# Side chains at the interface of a minibinder and acylphosphatase

The target was acylphosphatase from Actinomycetes.

Target sequence: MGFFDFFTDRTPAEPAEIRLVALVSGKVQGVGFRWWCAGTAKPMGLTGYAENLDDGRVKVVAEGTATSCARLVDILRGGDTAGRVDEVLVEWEEPSGSFRGFGIR

Starting binder sequence: MSRELRRLLRELQKYAKKDPKKAMRILRKMIRYVKRSNMSKRRKRKVLSALRRSVRRVKEVIREKGNDPKLLREVFREEADVIEAYLSAKPR

Predicted starting complex, target first:
Amino acid sequence: MGFFDFFTDRTPAEPAEIRLVALVSGKVQGVGFRWWCAGTAKPMGLTGYAENLDDGRVKVVAEGTATSCARLVDILRGGDTAGRVDEVLVEWEEPSGSFRGFGIR
Amino acid sequence: MSRELRRLLRELQKYAKKDPKKAMRILRKMIRYVKRSNMSKRRKRKVLSALRRSVRRVKEVIREKGNDPKLLREVFREEADVIEAYLSAKPR
Repeated sequence: MGFFDFFTDRTPAEPAEIRLVALVSGKVQGVGFRWWCAGTAKPMGLTGYAENLDDGRVKVVAEGTATSCARLVDILRGGDTAGRVDEVLVEWEEPSGSFRGFGIR
Repeated sequence: MSRELRRLLRELQKYAKKDPKKAMRILRKMIRYVKRSNMSKRRKRKVLSALRRSVRRVKEVIREKGNDPKLLREVFREEADVIEAYLSAKPR
């Protein structure tokens, strides 16, 4: 139990201090981008979701510490992602605290 | 966000890249401003906690790693981003 937990564990969810809402433009639909977001956000302790929008963008909603959310923005803008990110528009909001895990919508 | 806090944030972002001592003075100025502002008690507590944590983090970096200008510019850049997030957060 304990030893193998280290190899399968995710970082526990961080307290919801802030909500990030990011609108991500580029070649980000149909390329595994939402799965990439979940795989990146979960180890950082972030909860929320990534959702394809009708206009071709992906909406990323994340709650956690401001440090972790800001780092996610840096990663998204840095381009080391699935697909190709052209632009990231960011809004900050008060958190709900109601997400469990990080989903794909 | 008030006009004065927006001005101080822009100053922080500017001097985070140039002058860590001035950036620290701006952080302290922001703390004083927020303490006497009319923000709600809950929001004031969150913003002050973030500002004070930034001051502590910078002091710890100096103590452990010295006055490395390149490192301090990166630390201040990250802290300015965190503070901006807290100051910009909108009610849902």

All structures and binding effects were predicted by computer, and none was measured.

## Helix 3 and the C-terminal loop

The binder mutation K46Q was predicted to be harmful. In helix 3 of the starting binder, K46 formed a salt bridge with target E94. Glutamine is polar but uncharged, so it could not have kept that ion pair. The mutant could not be placed reliably on the target, however, which left open whether the missing charge was the cause.

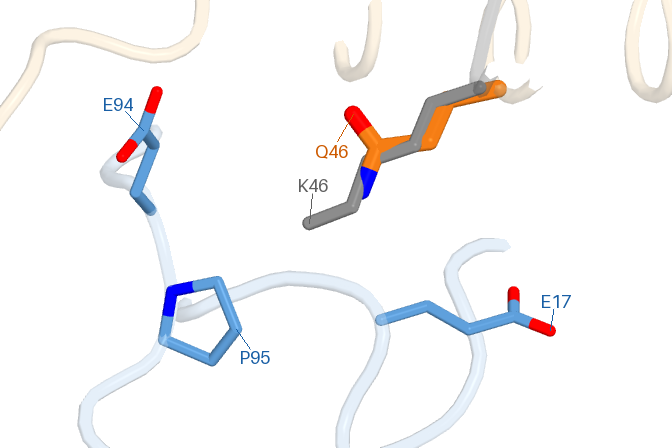
K46Q beside target E17, E94 and P95, with the old side chain in gray, the new one in orange and the target residues in blue. Here and below, any dashes link polar atoms that lie close in one sampled model; a bond that most other predictions lack is treated as absent in the text.

The double mutant A85F+A89F was far inferior by the score. Binder A85, in helix 4, had rested against target W92, while A89, in the loop after that helix, lay against target I18, W92 and E93. With two phenylalanines, no convincing complex emerged. The rings may have needed more room than this surface offered, although the pair did not show how much each contributed.

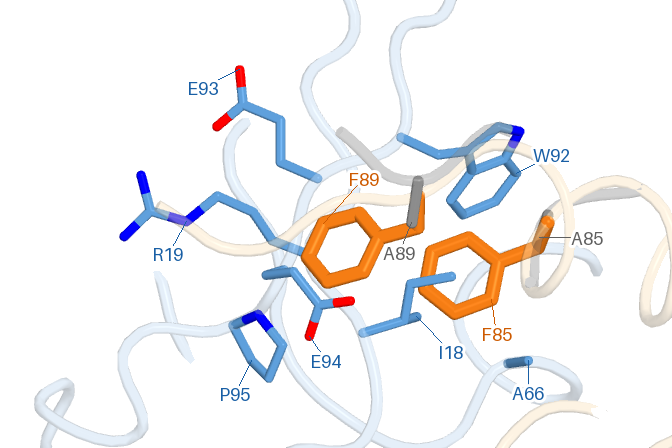
A85F+A89F laid onto the earlier design's pose, with target residues including I18, A66, W92 and E93.

A89M was superior by the score and became the parent sequence, the design on which further mutants were built. Methionine kept the alanine's contacts with target I18, W92 and E93 and also reached E94. Its side chain is long, unbranched and flexible, which probably let it cover more surface while bending to fit. Even glutamates offer such a residue something to lie against, since their charged tips sit on short hydrocarbon stems.

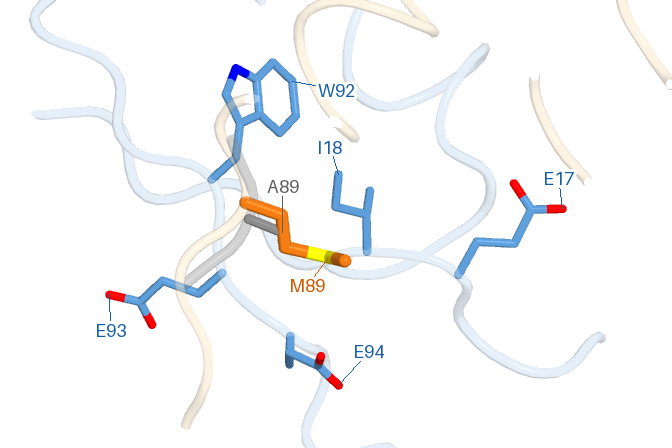
A89M among target E17, I18, W92, E93 and E94.

## Helix 4 and the target helix

V82Q was predicted to be very harmful. In helix 4, the binder's valine had touched target A66 and T67, whereas glutamine touched only A66. Elsewhere, binder E78 lost its salt bridge with target R71, and binder R57 no longer sat near that like charge. New contacts from binder R92 to target R19 and the E94 backbone did not compensate. A compact, nonpolar side chain seemed to suit this patch better than a longer, polar one.

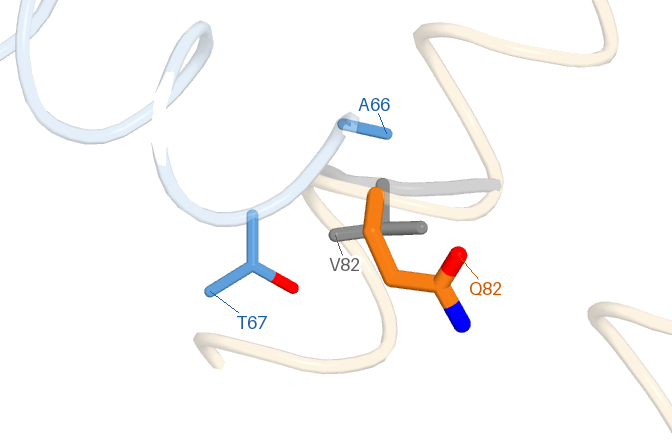
V82Q next to target A66 and T67.

By the score, R77Y was inferior to the parent sequence. Binder R77, also in helix 4, had formed a salt bridge with target D74, which the tyrosine only grazed. The likely cost was that a charge pair had been given up with almost no packing in return.

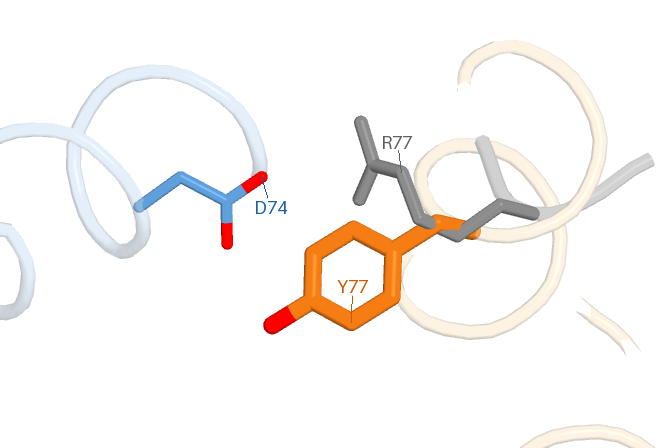
R77Y with target D74.

## Around the target strands

M89F proved far inferior by the score. The binder's methionine had fitted against target I18, W92, E93 and E94, but phenylalanine left the complex without a dependable arrangement. This time the ring at position 89 was tested alone. Since both alanine and methionine had been accommodated, the trouble probably lay in its width and rigidity.

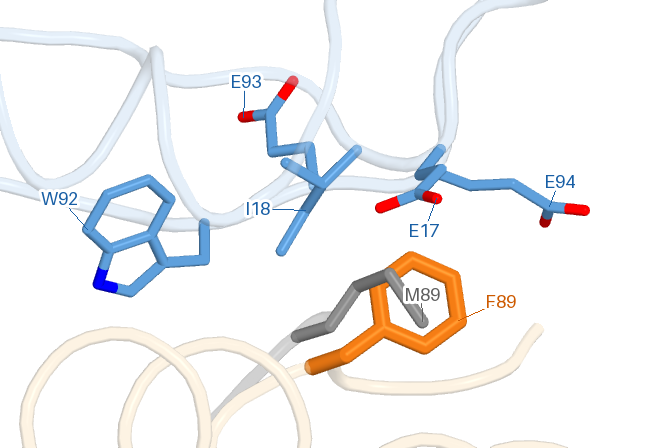
M89F among target E17, I18, W92, E93 and E94.

At the next loop position, K90V was predicted to be strongly harmful. Binder K90 had made a salt bridge with target E91, and its backbone had hydrogen-bonded to the backbones of target W92 and E94. The valine mutant found no trustworthy placement. Backbone bonds do not use the side chain directly, but they depend on local geometry, which a branched residue might have disturbed while also removing the charge.

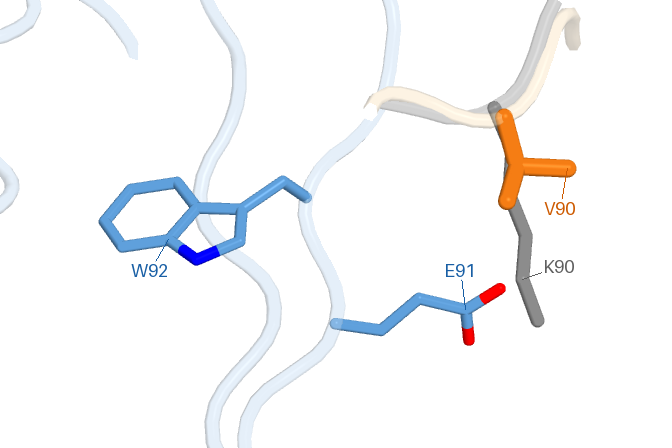
K90V beside target E91 and W92.

K46R+R77Y was inferior by a wide margin in the score. Arginine at binder position 46 stayed positive, yet it exchanged the salt bridge with target E94 for a hydrogen bond to the backbone of target E17. Binder Y77 made no lasting contact, so the bridge to target D74 disappeared too, while binder K90 gained packing against target E91. R77Y alone had cost less, which suggested that K46R added to the damage in this combination.

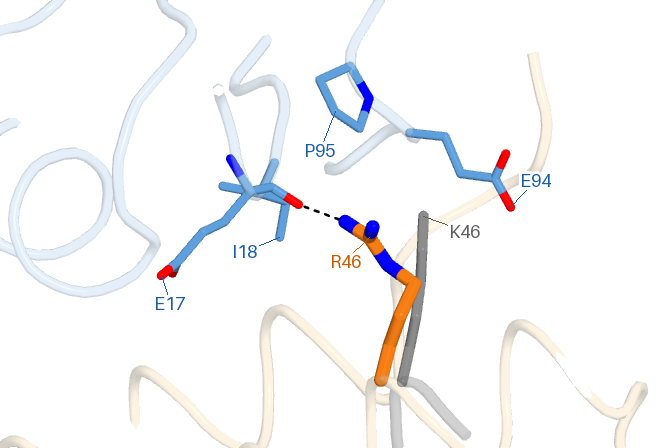
K46R with target E17, I18, E94 and P95.

The prediction for R92Y was that it was harmful. R92, the binder's last residue, sat near the like charge of target R19 but also lay along target E94, P95 and S96. Tyrosine removed the possible repulsion and kept only the E94 contact. The arginine's reach along this target loop was apparently worth more than relief from the nearby charge.

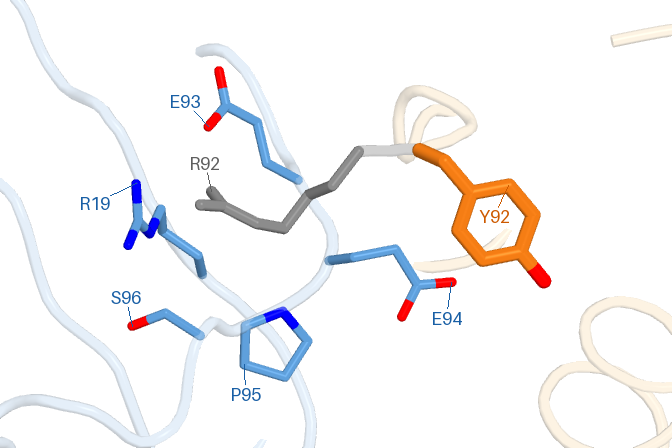
R92Y near target R19, E93, E94, P95 and S96.

K90G came out far inferior by the score. In place of the lysine's salt bridge to target E91 and its backbone bonds to target W92 and E94, there was no well-defined complex. Glycine may have made the binder loop too mobile. Because valine had fared similarly, a simpler inference was that both lacked something lysine supplied, whether length, charge or backbone preference.

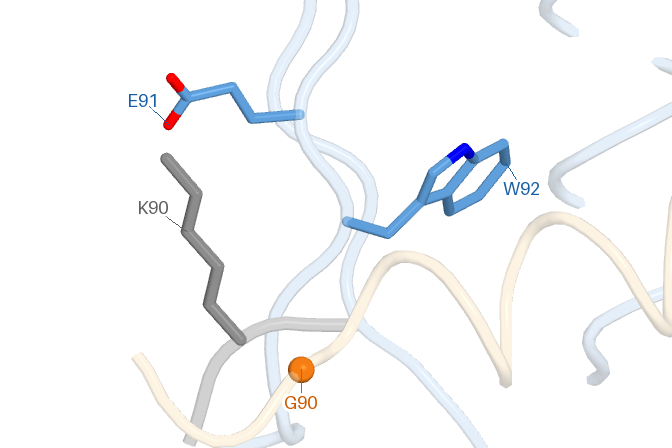
K90G superimposed on the earlier design's pose, with target E91 and W92.

A85E was predicted to be highly harmful. The methyl group of binder A85 had sat against target W92, and with glutamate the binder could not be positioned with any certainty. Pressing a carboxylate against a largely nonpolar surface strips away its water, so both charge and size were plausible causes.

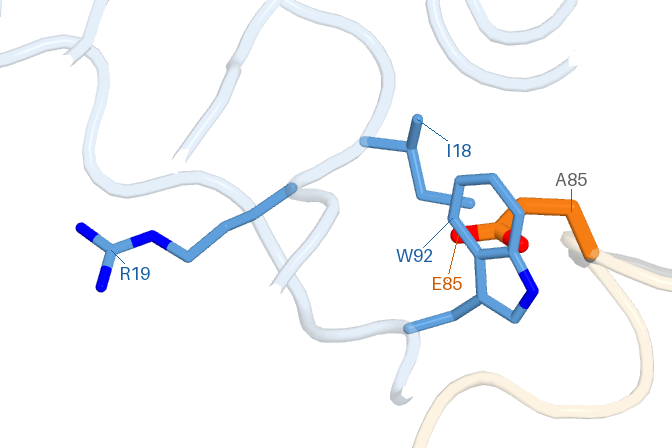
A85E overlaid on the earlier design's pose, with target I18, R19 and W92.

Y86L was predicted to be helpful, and it joined A89M in the parent sequence. In helix 4, the binder's tyrosine had hydrogen-bonded to target E17 and leaned on target A66. Leucine gave up that bond, kept A66 and added target I18. Binder K46 and R92 also gained hydrogen bonds to the target backbone, at E17 and E94 respectively. The smaller aliphatic side chain may have let the surrounding interface settle more closely.

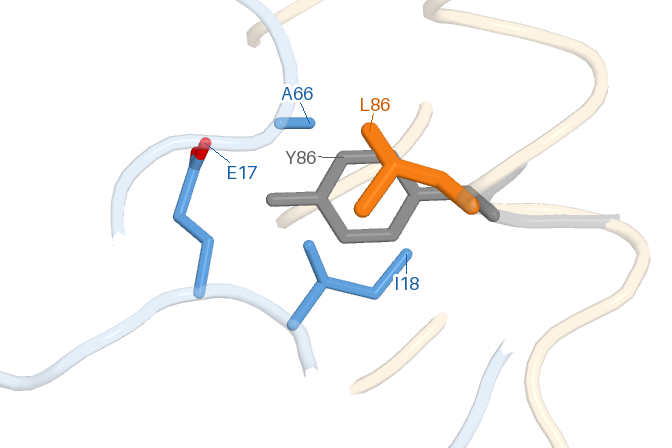
Y86L with target E17, I18 and A66.

Against this new parent sequence, A85I+R92W was greatly inferior by the score. Binder I85 added target I18 and A70 to the existing contact with target W92. Tryptophan at the binder's end touched only target E94, losing the arginine's packing on P95 and S96 and its hydrogen bonds to the target backbone. Binder R77 also lost its salt bridge with target D74, and binder D81 no longer lay near that aspartate. Isoleucine may have levered helix 4 aside, but the effects of the two mutations could not be separated.

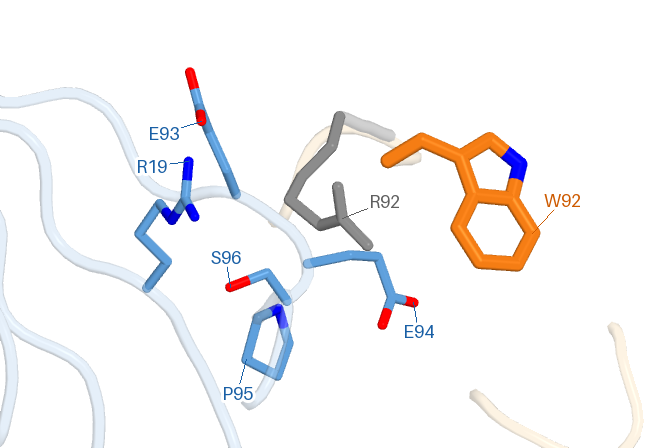
R92W near target R19, E93, E94, P95 and S96.

## Helix 3 and the neighbouring helices

S40R+K46L was superior by the score, and both mutations entered the parent sequence. Binder position 40, in a loop, had no persistent target contact before or after. At position 46, lysine's salt bridge with target E94 and hydrogen bond to the target E17 backbone gave way to leucine packing against E17.

Nearby binder arginines changed partners as well. R42 left target E94 for the backbones of target A16 and E17, R53 traded a salt bridge with target E17 for a hydrogen bond to target T67, and R57 was no longer close to target R71. The gain may have come from this wider rearrangement, and neither mutation could be credited alone.

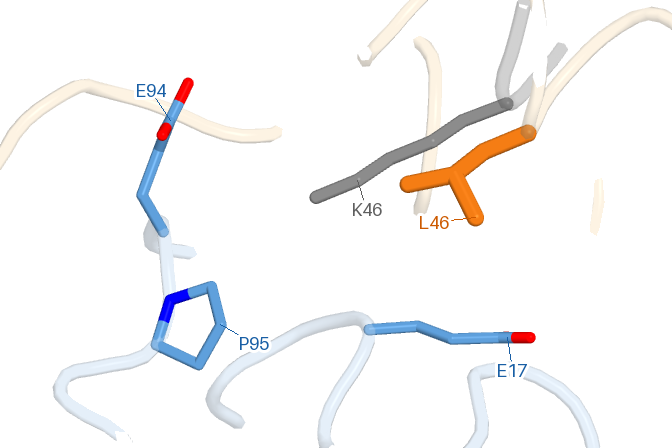
K46L beside target E17, E94 and P95.

R42H+L46H was predicted to be harmful. Binder H46 still lay against target E17, as leucine had. Binder H42, however, lost the arginine's hydrogen bonds to the backbones of target A16 and E17, along with its contact with target P95. Histidine's shorter reach at position 42 was a reasonable explanation, though a cost at position 46 could not be excluded.

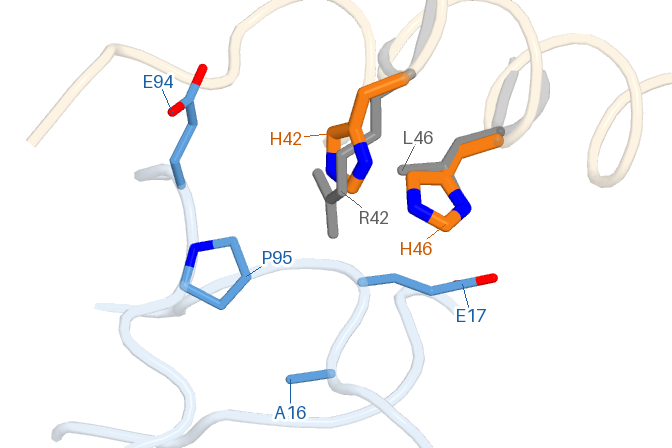
R42H+L46H with target A16, E17, E94 and P95.

L51V+F76L was predicted to be harmless but brought no gain, so the parent sequence stayed as it was. Neither binder position, 51 in helix 3 or 76 in helix 4, engaged the target consistently with either side chain. Both remained hydrophobic, which probably helped the fold tolerate the smaller residues.

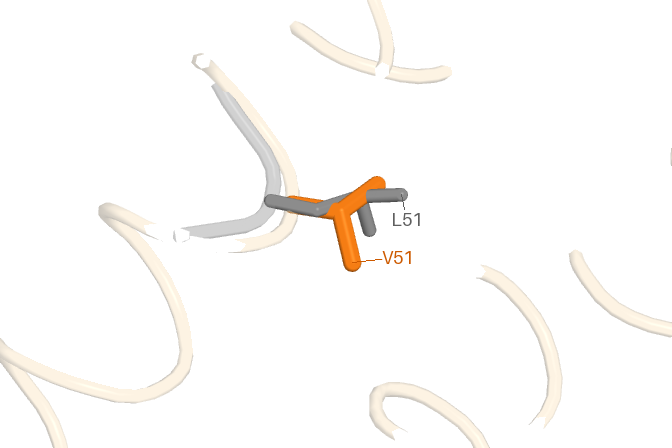
L51V, with no target residue close enough to be drawn.

R43H was about level with the parent sequence by the score and was not kept. Neither arginine nor histidine at this helix 3 position held a contact with the target. Elsewhere, binder V82 picked up target T67 and binder S88 met target W92, while binder R42 lost its bond to the target E17 backbone. These shifts appeared to be minor or to cancel out.

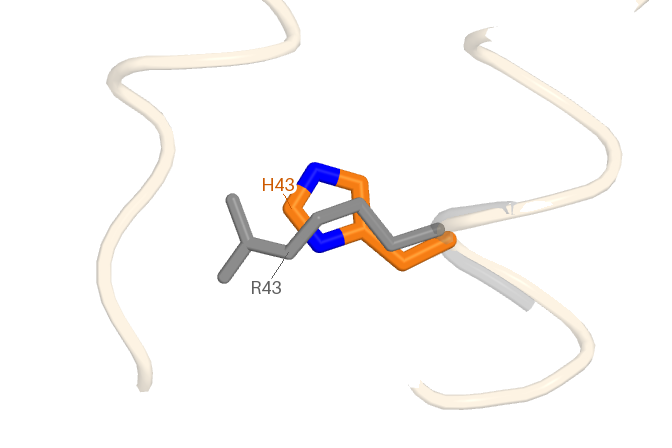
R43H, with no target residue near enough to appear.

In helix 1, K17R was predicted to be harmless, with no benefit, and was not carried forward. One positive binder side chain replaced another, and neither had a regular partner on the target, which was consistent with the unchanged result.

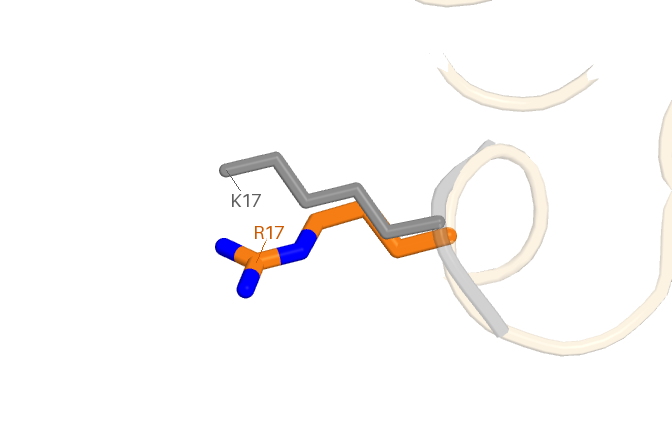
K17R, with no target residue within drawing range.

## The whole interface

The best design carried S40R+K46L+Y86L+A89M. It was far superior to the starting binder by the score, and its interface was predicted with confidence.

Final binder sequence: MSRELRRLLRELQKYAKKDPKKAMRILRKMIRYVKRSNMRKRRKRLVLSALRRSVRRVKEVIREKGNDPKLLREVFREEADVIEALLSMKPR

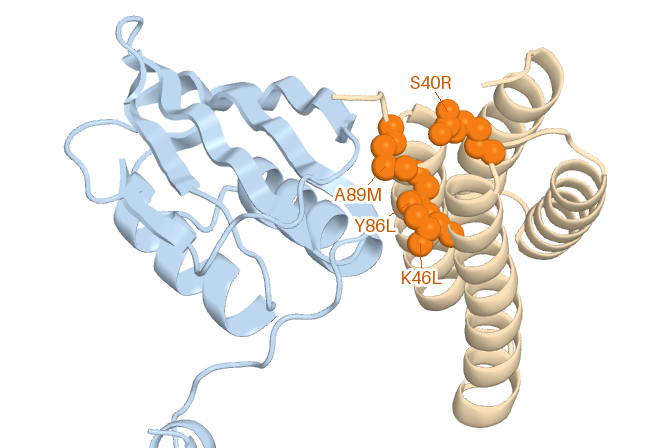
The final complex, with the target in pale blue, the binder in pale orange and the side chains that differ from the start as orange spheres.

The predictions favored a nonpolar centre made of carefully sized binder side chains: compact V82 and aliphatic L86 against target A66, small A85 against target W92, and flexible M89 across target I18, E93 and E94. They disfavored glutamine at 82, glutamate at 85 and phenylalanine at 89. Larger hydrophobic residues at 85 also fared badly, although they were tested only alongside other mutations.

Around that centre, the predictions favored long, positive binder residues. R77 paired with target D74, R42 reached the backbones of target A16 and E17, and R92 lay along the target loop from E94 to S96. Binder R53, never mutated, hydrogen-bonded to target T67. Lysine was preferred to valine or glycine at binder position 90, where the final contacts were backbone bonds to target W92 and E94. At binder position 46, the favored residue was leucine against target E17, introduced together with R40. The substitutions to avoid at this rim were rings in place of the arginines at 42, 77 and 92, since every mutant that carried one was predicted to be harmful.